# Design review: a minibinder against an AbiEii/AbiGii family protein

The target is a nucleotidyl transferase AbiEii/AbiGii toxin family protein from Eubacteriales.

Target sequence: MNNLVLKKVAKSLNDFNCMWAIGGSTLLNHYGLVEEPKDIDILVNPKDTENVKLAMNEIGKPLEVVNNSDKFKSDDFFRYDVDGTEVEFMVGFRIKCEDSLYEVIFDEESIVSTVLKDEVKINLMSLEDWFVIYHVLGDPKNRTHLISKYFEKNGVSYKNILIRNLNLQMPEYIKNEILKLISY

Starting binder sequence: NKLSDEEIDFFVDALKKLVSMKSKDRKKGLEEILKEHRKKGFDSDDIIKALTGYVERLNKKDAEEEEESN

Backbone model:
């Protein structure tokens, strides 16, 4: 992952007053759980979709989206090339999982931390949200195990995020995993 | 707009009480727990919905285990 590109993207999104945060492998890399993610993964509040595109047009070029899986039912998904790095945006992120339609809540509570990189604010989602998201995705790279190990060592900081996830549509075995974390 | 530590502790204690009840007692047990939630001045819909859903899941699991025993 290119830290210069992340900072450039964050500055542009912040200048346009977008509600956004890093997620996915970008977030896990911040916690040291994965190394060298190729892409930058960003969640955006649906109300800011057009402002995000304006901000990104200032610094990069839109990429063609060539694969729309039936699994994803998001409001929008788009990609930009910024200095040779792909930046992916998920808006109204929704995932079909078995008979359930899981909807990622992305609001002010979803942004659990802000860090500074050379005075540029980088907004972070929670590992609690991404624990659930990776389970719903079928966890093809076994990332829920890495997040669980982090929680065993460091505790669960955002039980409120886990509780509101219990009220969303998902297979029951995933709700059982959430309940285990809440009991820590 | 966040849950307090006190409400989270209430939720965890409620989960423990409900799991220890028999299926036929959980609806009444839930009603008593929700009365206590209101008496403490809590008003979180997330907690109310999560406890209600938990009872439904526990009762469904117990019914499935009873059928397997027969």
């Amino acid at each position: 992952m290119n830290n210069l590109v992340l900072k450039k993207v964050a500055k542009s999104l912040n200048d346009f007053n977008c509600m956004w945060a890093i997620g996915g492998s970008t977030l896990l890399n911040h916690y040291g759980l994965v190394e060298e993610p190729k892409d930058i993964d960003i969640l955006v509040n649906p109300k800011d979709t057009e402002n995000v595109k304006l901000a990104m047009n200032e610094i990069g070029k839109p990429l063609e989206v060539v694969n729309n899986s039936d699994k994803f039912k998001s409001d929008d998904f788009f990609r930009y090339d910024v200095d040779g790095t792909e930046v992916e945006f998920m808006v109204g992120f929704r995932i079909k999982c078995e008979d359930s339609l899981y909807e990622v809540i992305f609001d002010e509570e979803s942004i659990v931390s802000t860090v500074l990189k050379d005075e540029v604010k980088i907004n972070l989602m929670s590992l609690e949200d991404w624990f659930v998201i990776y389970h719903v995705l079928g966890d093809p790279k076994n990332r829920t195990h890495l997040i669980s190990k982090y929680f065993e060592k460091n505790g669960v900081s955002y039980k409120n995020i886990l509780i509101r996830n219990l009220n969303l549509q998902m297979p029951e075995y995933i709700k059982n995993e959430i309940l285990k974390l809440i009991s820590y | 707009n966040k849950l307090s530590d006190e409400e989270i502790d209430f939720f965890v204690d409620a989960l423990k009480k409900l799991v220890s009840m028999k299926s036929k007692d959980r609806k009444k047990g839930l009603e008593e727990i929700l009365k206590e939630h209101r008496k403490k001045g809590f008003d979180s819909d997330d907690i109310i919905k999560a406890l209600t859903g938990y009872v439904e899941r526990l009762n469904k699991k117990d019914a499935e285990e009873e059928e397997e025993s027969n």

All structures and binding outcomes here are computed predictions, and none has been measured in an experiment.

## Step 1: F11Y and I47V

Applied to the starting design, the first parent, F11Y and I47V are predicted to be strongly harmful. In the binder's first helix, F11 rests against the target's I163, L166 and I182, whereas tyrosine keeps I163 and I182 but loses L166. In the third helix, shortening I47 to valine leaves only a marginal contact with target I163.

A hydroxyl group may be a poor match for this hydrophobic patch, though its effect cannot be separated from that of the valine. Neither mutation is kept.

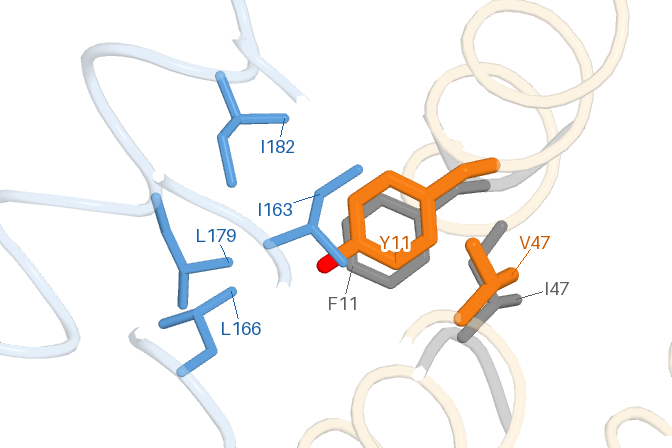
F11Y and I47V are shown near target I163, L166, L179 and I182, with old side chains in gray, new ones in orange and target residues in blue. Throughout, dashed lines are the polar contacts of just the one model drawn; the discussion ignores those that don't recur across predictions.

## Step 2: K2E, L3G and I8M

The combination of K2E, L3G and I8M is predicted to be harmful. In the binder's N-terminal loop, position 2 loses a backbone hydrogen bond with target E109, and position 3 loses its contacts with target N160 and I163. In the first helix, M8 reaches both N160 and I163 while keeping the contact that I8 makes with target K159, but binder F11 loses target L166.

Glutamate may be repelled by E109, and glycine has no side chain to lay against the target, so a loosened loop is a plausible cause. The parent stays.

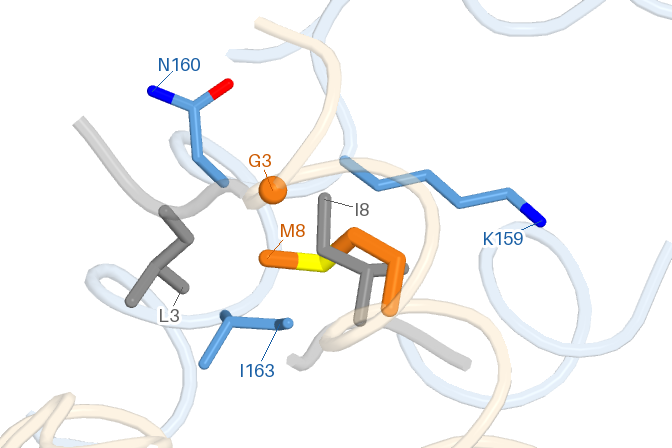
I8M and L3G are shown beside target K159, N160 and I163.

## Step 3: K2R, K49G and K61R

Together, K2R, K49G and K61R are predicted to be helpful. Binder R2 gives up the backbone hydrogen bond with target E109 and only brushes E109 and N160. In the third helix, position 49 grazes target N167 as either lysine or glycine, and position 61 makes no consistent contact before or after.

These contacts do not explain the gain, and no single mutation can take the credit. All three are carried into the new parent.

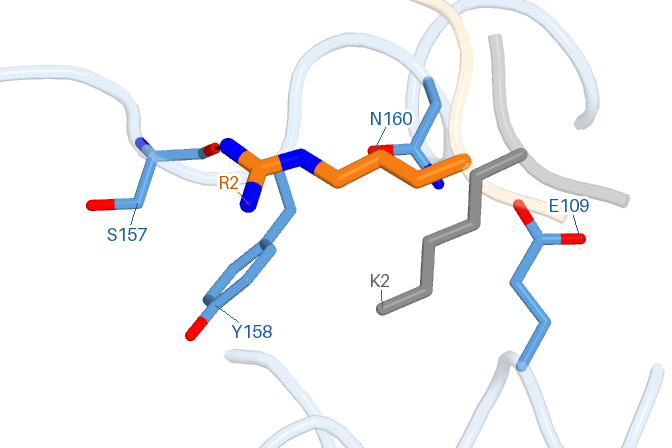
K2R is shown with target E109, S157, Y158 and N160.

## Step 4: N1R and L3T

N1R with L3T is predicted to be harmless, leaving the design about level with the parent. The binder's first residue skims target E109 either way. Threonine at position 3 weakens the contact that leucine makes with target N160, while binder I8 gains target N160 and I163 and binder I47 settles against I163.

The gains along the helices may offset the loss in the loop. With no clear advantage, the pair is left behind.

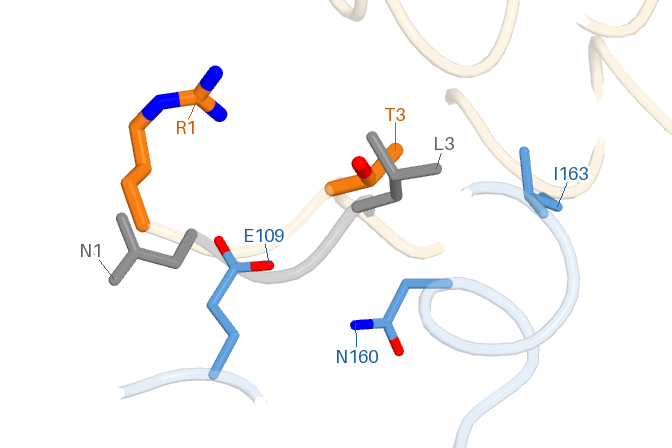
L3T and N1R appear next to target E109, N160 and I163.

## Step 5: I47V and R57M

Pairing I47V with R57M is predicted to be helpful. In the parent, R57 of the third helix lies against target E172 and K175, forming a salt bridge with the glutamate but bringing its positive charge close to the lysine. Methionine stays against E172 with neither the salt bridge nor the repulsion. Binder position 47 has only a marginal contact with target I163 before and after, and binder D46 now sits near the like-charged target E109.

Relief of the repulsion from K175 may be worth more than the salt bridge, although the valine could also contribute. Both mutations join the parent. Valine's acceptance here also points to F11Y as the likelier problem in step 1.

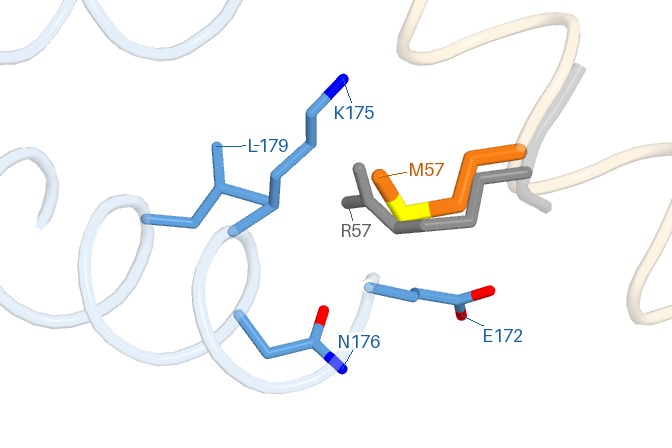
R57M is shown among target E172, K175, N176 and L179.

## Step 6: R2E, L3N and Y54W

Introducing R2E, L3N and Y54W is predicted to be harmful. Each position keeps its target partners: E2 lightly touches E109 and N160, N3 rests on N160, and W54, in the third helix, meets L179 as tyrosine does. Binder D46 is no longer close to target E109.

The contacts offer no clear cause. As in step 2, an acidic residue near E109 may be unfavorable, but the more polar position 3 or the larger ring at 54 could also matter. The parent is retained.

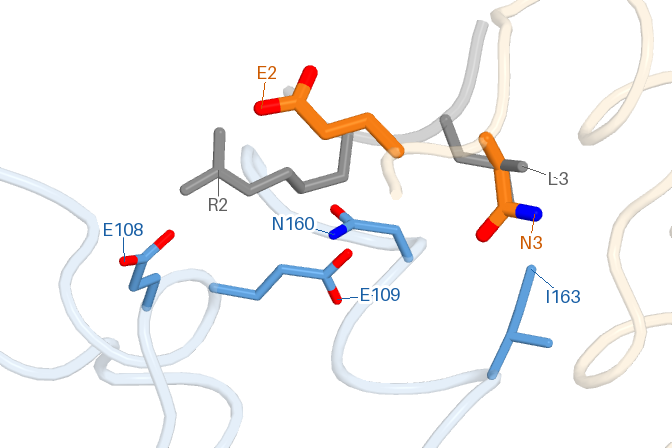
R2E and L3N are shown with target E108, E109, N160 and I163.

## Step 7: L3W and L15Q

L3W and L15Q are predicted to be very harmful. In the parent, L3 contacts target N160, and L15 of the first helix contacts target L179. The variant cannot be placed reliably on the target, so its contacts are unknown.

A polar amide at position 15 would spoil a hydrophobic pairing of two leucines, and tryptophan may be too bulky for the loop. Either could account for the loss, and both are dropped.

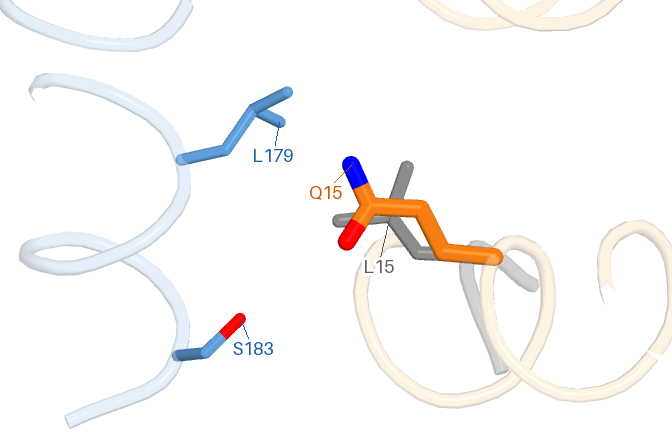
L15Q is shown near target L179 and S183, with the variant laid onto the parent's pose.

## Step 8: G49M, M57L and R61K

As a set, G49M, M57L and R61K are predicted to be strongly harmful. Binder M49 makes fuller contact with target N167 than glycine does, and L57 still meets target E172. K61 loses the faint contact with target N176 that R61 has in this parent, and binder D46 no longer lies near target E109.

More contact at N167 evidently does not ensure a better prediction. Branched leucine may fit beside E172 less well than flexible methionine, but the contacts leave the size of the loss unexplained. The parent is unchanged.

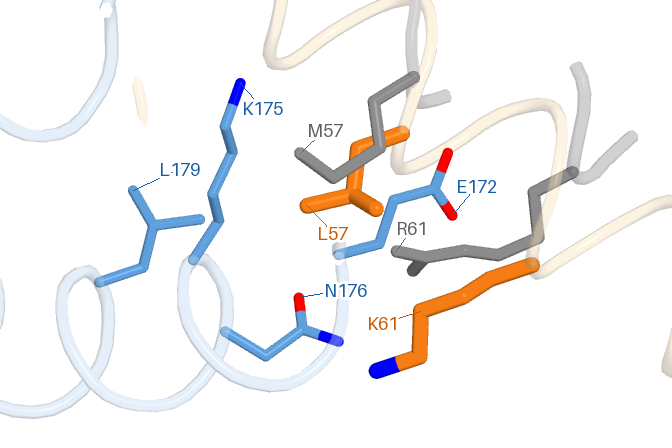
M57L and R61K appear with target E172, K175, N176 and L179.

## Step 9: V47L and R61Q

Combining V47L with R61Q is predicted to be very harmful. Binder L47, like valine, only grazes target I163, and Q61 loses the light touch on target N176. Elsewhere, binder L3 gains a contact with I163.

These changes look too small for the outcome. Leucine might disturb the binder's own packing, or arginine's charge and reach might matter at 61, but this step isolates neither. Neither mutation goes forward.

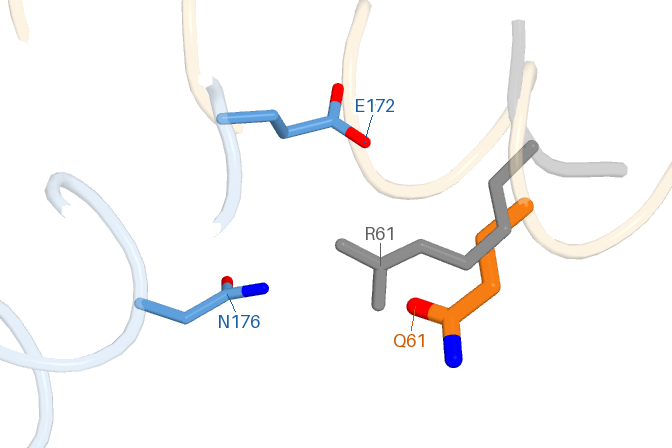
R61Q is shown near target E172 and N176.

## Step 10: L3Y, F11W and G49K

The mutations L3Y, F11W and G49K are predicted to be strongly harmful. The binder shifts on the target. Its Y3 leaves target N160 for I163 and R164 and forms a hydrogen bond with N167, while W11 keeps target I163 but loses L166 and I182. Binder K49 has no lasting contact where glycine brushes N167.

The shift affects other binder residues too. N1 gains a backbone hydrogen bond with target E109, I8 trades target K159 for N160 and I163, and D46 leaves target R164 and E109. The new contacts apparently cannot replace the hydrophobic fit of F11, whose site may not accommodate a larger ring. The parent stays.

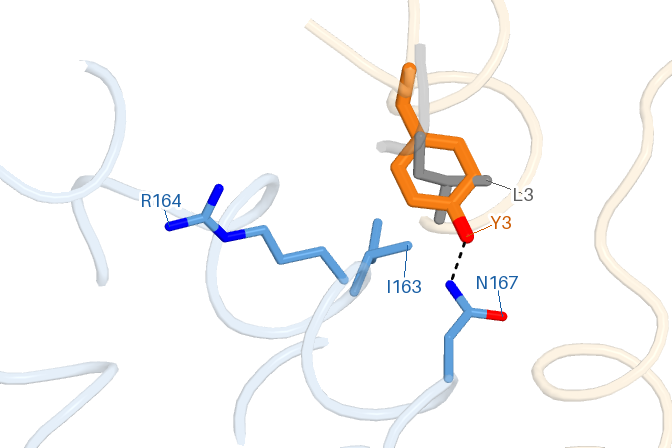
L3Y is shown with target I163, R164 and N167, with the parent laid onto the new pose.

## Step 11: G49K, R61K and S69N

G49K, R61K and S69N are jointly predicted to be harmful. Binder K49 skims target N167 much as glycine does, and K61 loses the slight contact with target N176. Position 69, at the end of the third helix, does not engage the target consistently in either form.

Two of these mutations reverse changes from step 3, which suggests that G49, R61 or both are useful despite their scant contacts. An effect of S69N cannot be excluded. None is adopted.

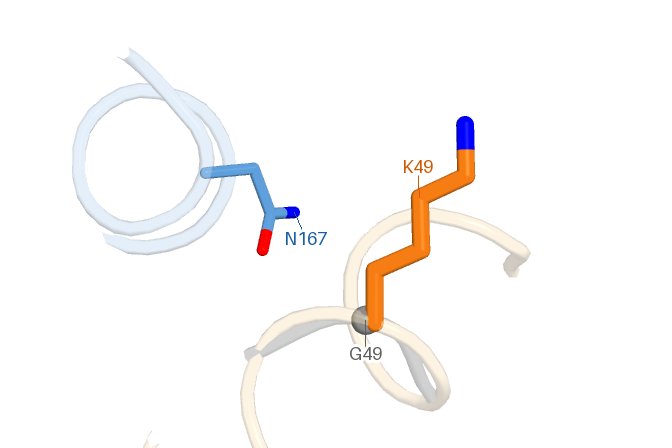
G49K is shown beside target N167.

## Step 12: R2A, A50I and Y54K

Making R2A, A50I and Y54K together is predicted to be very harmful. In the parent, R2 brushes target E109 and N160, and Y54 covers target L179. Binder A50, in the third helix, sits against target L166 and has a backbone hydrogen bond with N167. No trustworthy binding arrangement emerges for the variant.

Isoleucine may be too large where the helix approaches the target so closely, and lysine replaces an aromatic ring with a charge beside a hydrophobic residue. All three mutations are discarded.

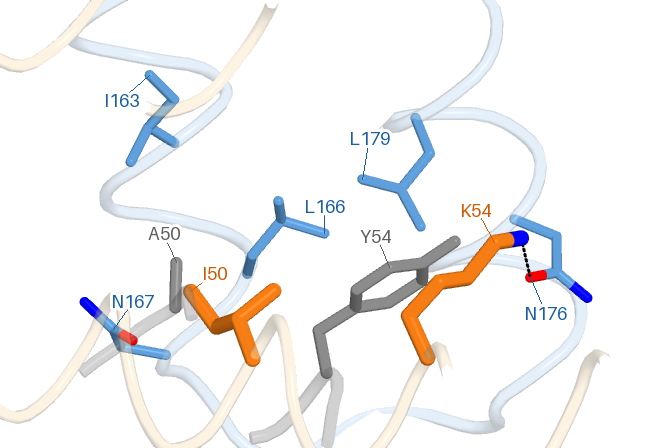
A50I and Y54K are shown with target I163, L166, N167, N176 and L179.

## Step 13: N1D, R2K and V47I

The set N1D, R2K and V47I is predicted to be harmful. The binder's first residue moves its glancing contact from target N160 to E109. Position 2 still brushes both, and position 47 remains only just in touch with target I163.

Aspartate near E109 fits the idea that acidic residues are unwelcome in this loop. However, the other two mutations undo changes from helpful steps, so the cause stays open. The parent is kept.

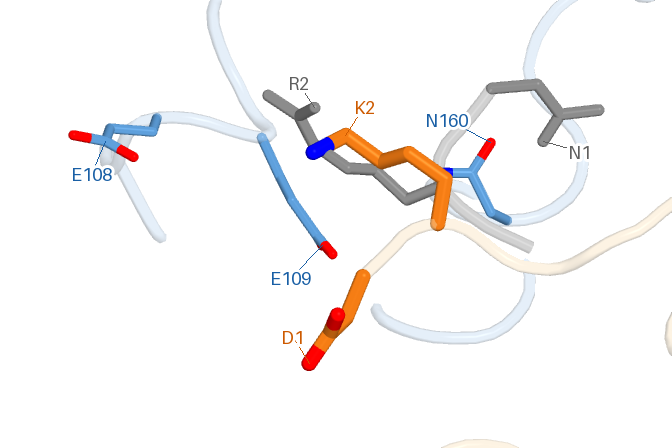
R2K and N1D appear beside target E108, E109 and N160.

## Step 14: L3M, D46N and Y54Q

Taken together, L3M, D46N and Y54Q are predicted to be harmful. Binder M3 keeps target N160 and adds I163. In the third helix, N46 preserves aspartate's contact with target R164 and its backbone hydrogen bond with N167, while removing the like charge near E109. Binder Q54 still reaches target L179.

Although no contact is lost at these positions, glutamine probably covers a leucine less well than an aromatic ring does. The mutations are not carried forward.

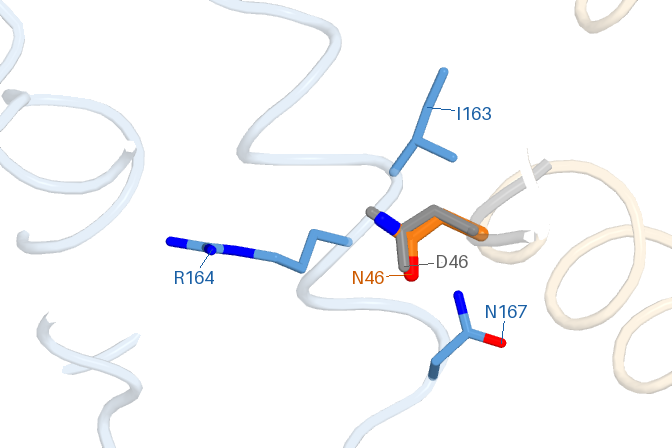
D46N is shown with target I163, R164 and N167.

## Step 15: D46N and N59Q

D46N alongside N59Q is predicted to be harmless, with essentially no change from the parent. Binder N46 again keeps the interactions with target R164 and N167 and removes the charge near E109. Position 59, in the third helix, has no regular target partner as either amide.

The nearby like charges therefore seem to cost little overall, and Y54Q or L3M becomes the likelier cause of the loss in step 14. The parent remains in place.

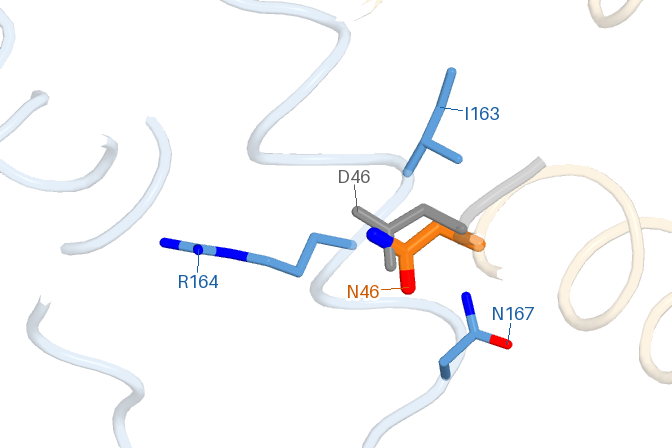
D46N in this variant appears next to target I163, R164 and N167.

## Step 16: F11L, L15A and Y54K

The combination of F11L, L15A and Y54K is predicted to be strongly harmful. In the parent, F11 contacts target I163, L166 and I182, while L15 and Y54 share target L179. The variant's placement is too uncertain to assign contacts.

Shrinking two hydrophobic side chains and replacing an aromatic ring with lysine probably removes much of the surface that matches this patch, though the individual costs are unknown. The parent stands.

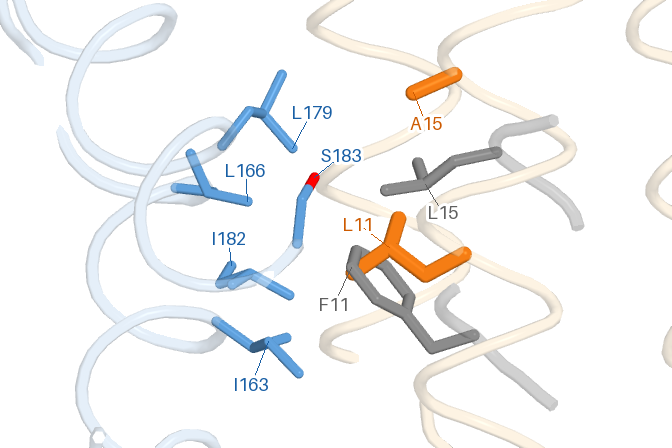
F11L and L15A are shown with target I163, L166, L179, I182 and S183.

## The resulting design

The best design is the one from step 5, carrying K2R, I47V, K49G, R57M and K61R. It is predicted to be far better than the start, and its interface is modelled with confidence.

Final binder sequence: NRLSDEEIDFFVDALKKLVSMKSKDRKKGLEEILKEHRKKGFDSDDVIGALTGYVEMLNKRDAEEEEESN

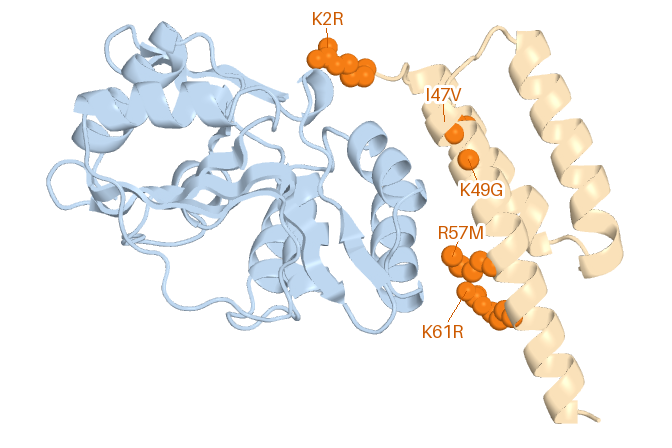
The whole final complex is shown with the target in pale blue, the binder in pale orange and the side chains that differ from the start as orange spheres.

## What the predictions favor

The predictions favor a binder that covers the target's hydrophobic I163, L166, L179 and I182. That means phenylalanine at binder position 11, leucine at 15, a small alanine at 50 and tyrosine at 54. Around this core, binder L3 and I8 meet target N160 and K159, respectively, and either aspartate or asparagine at 46 serves target R164 and N167.

At the edges, the favored binder has an uncharged, flexible methionine at 57 beside target E172. It also has valine at 47, glycine at 49 and arginine at 2 and 61, although contacts explain little about these four. Because every step changes several residues, each preference is an inference.

The predictions argue against acidic residues at binder positions 1 and 2, larger side chains at 49 and 50, and small or polar replacements for L15. Above all, they disfavor designs that disturb the hydrophobic core, whether by changing the size or polarity of F11 or by trading the ring of Y54 for a charged side chain.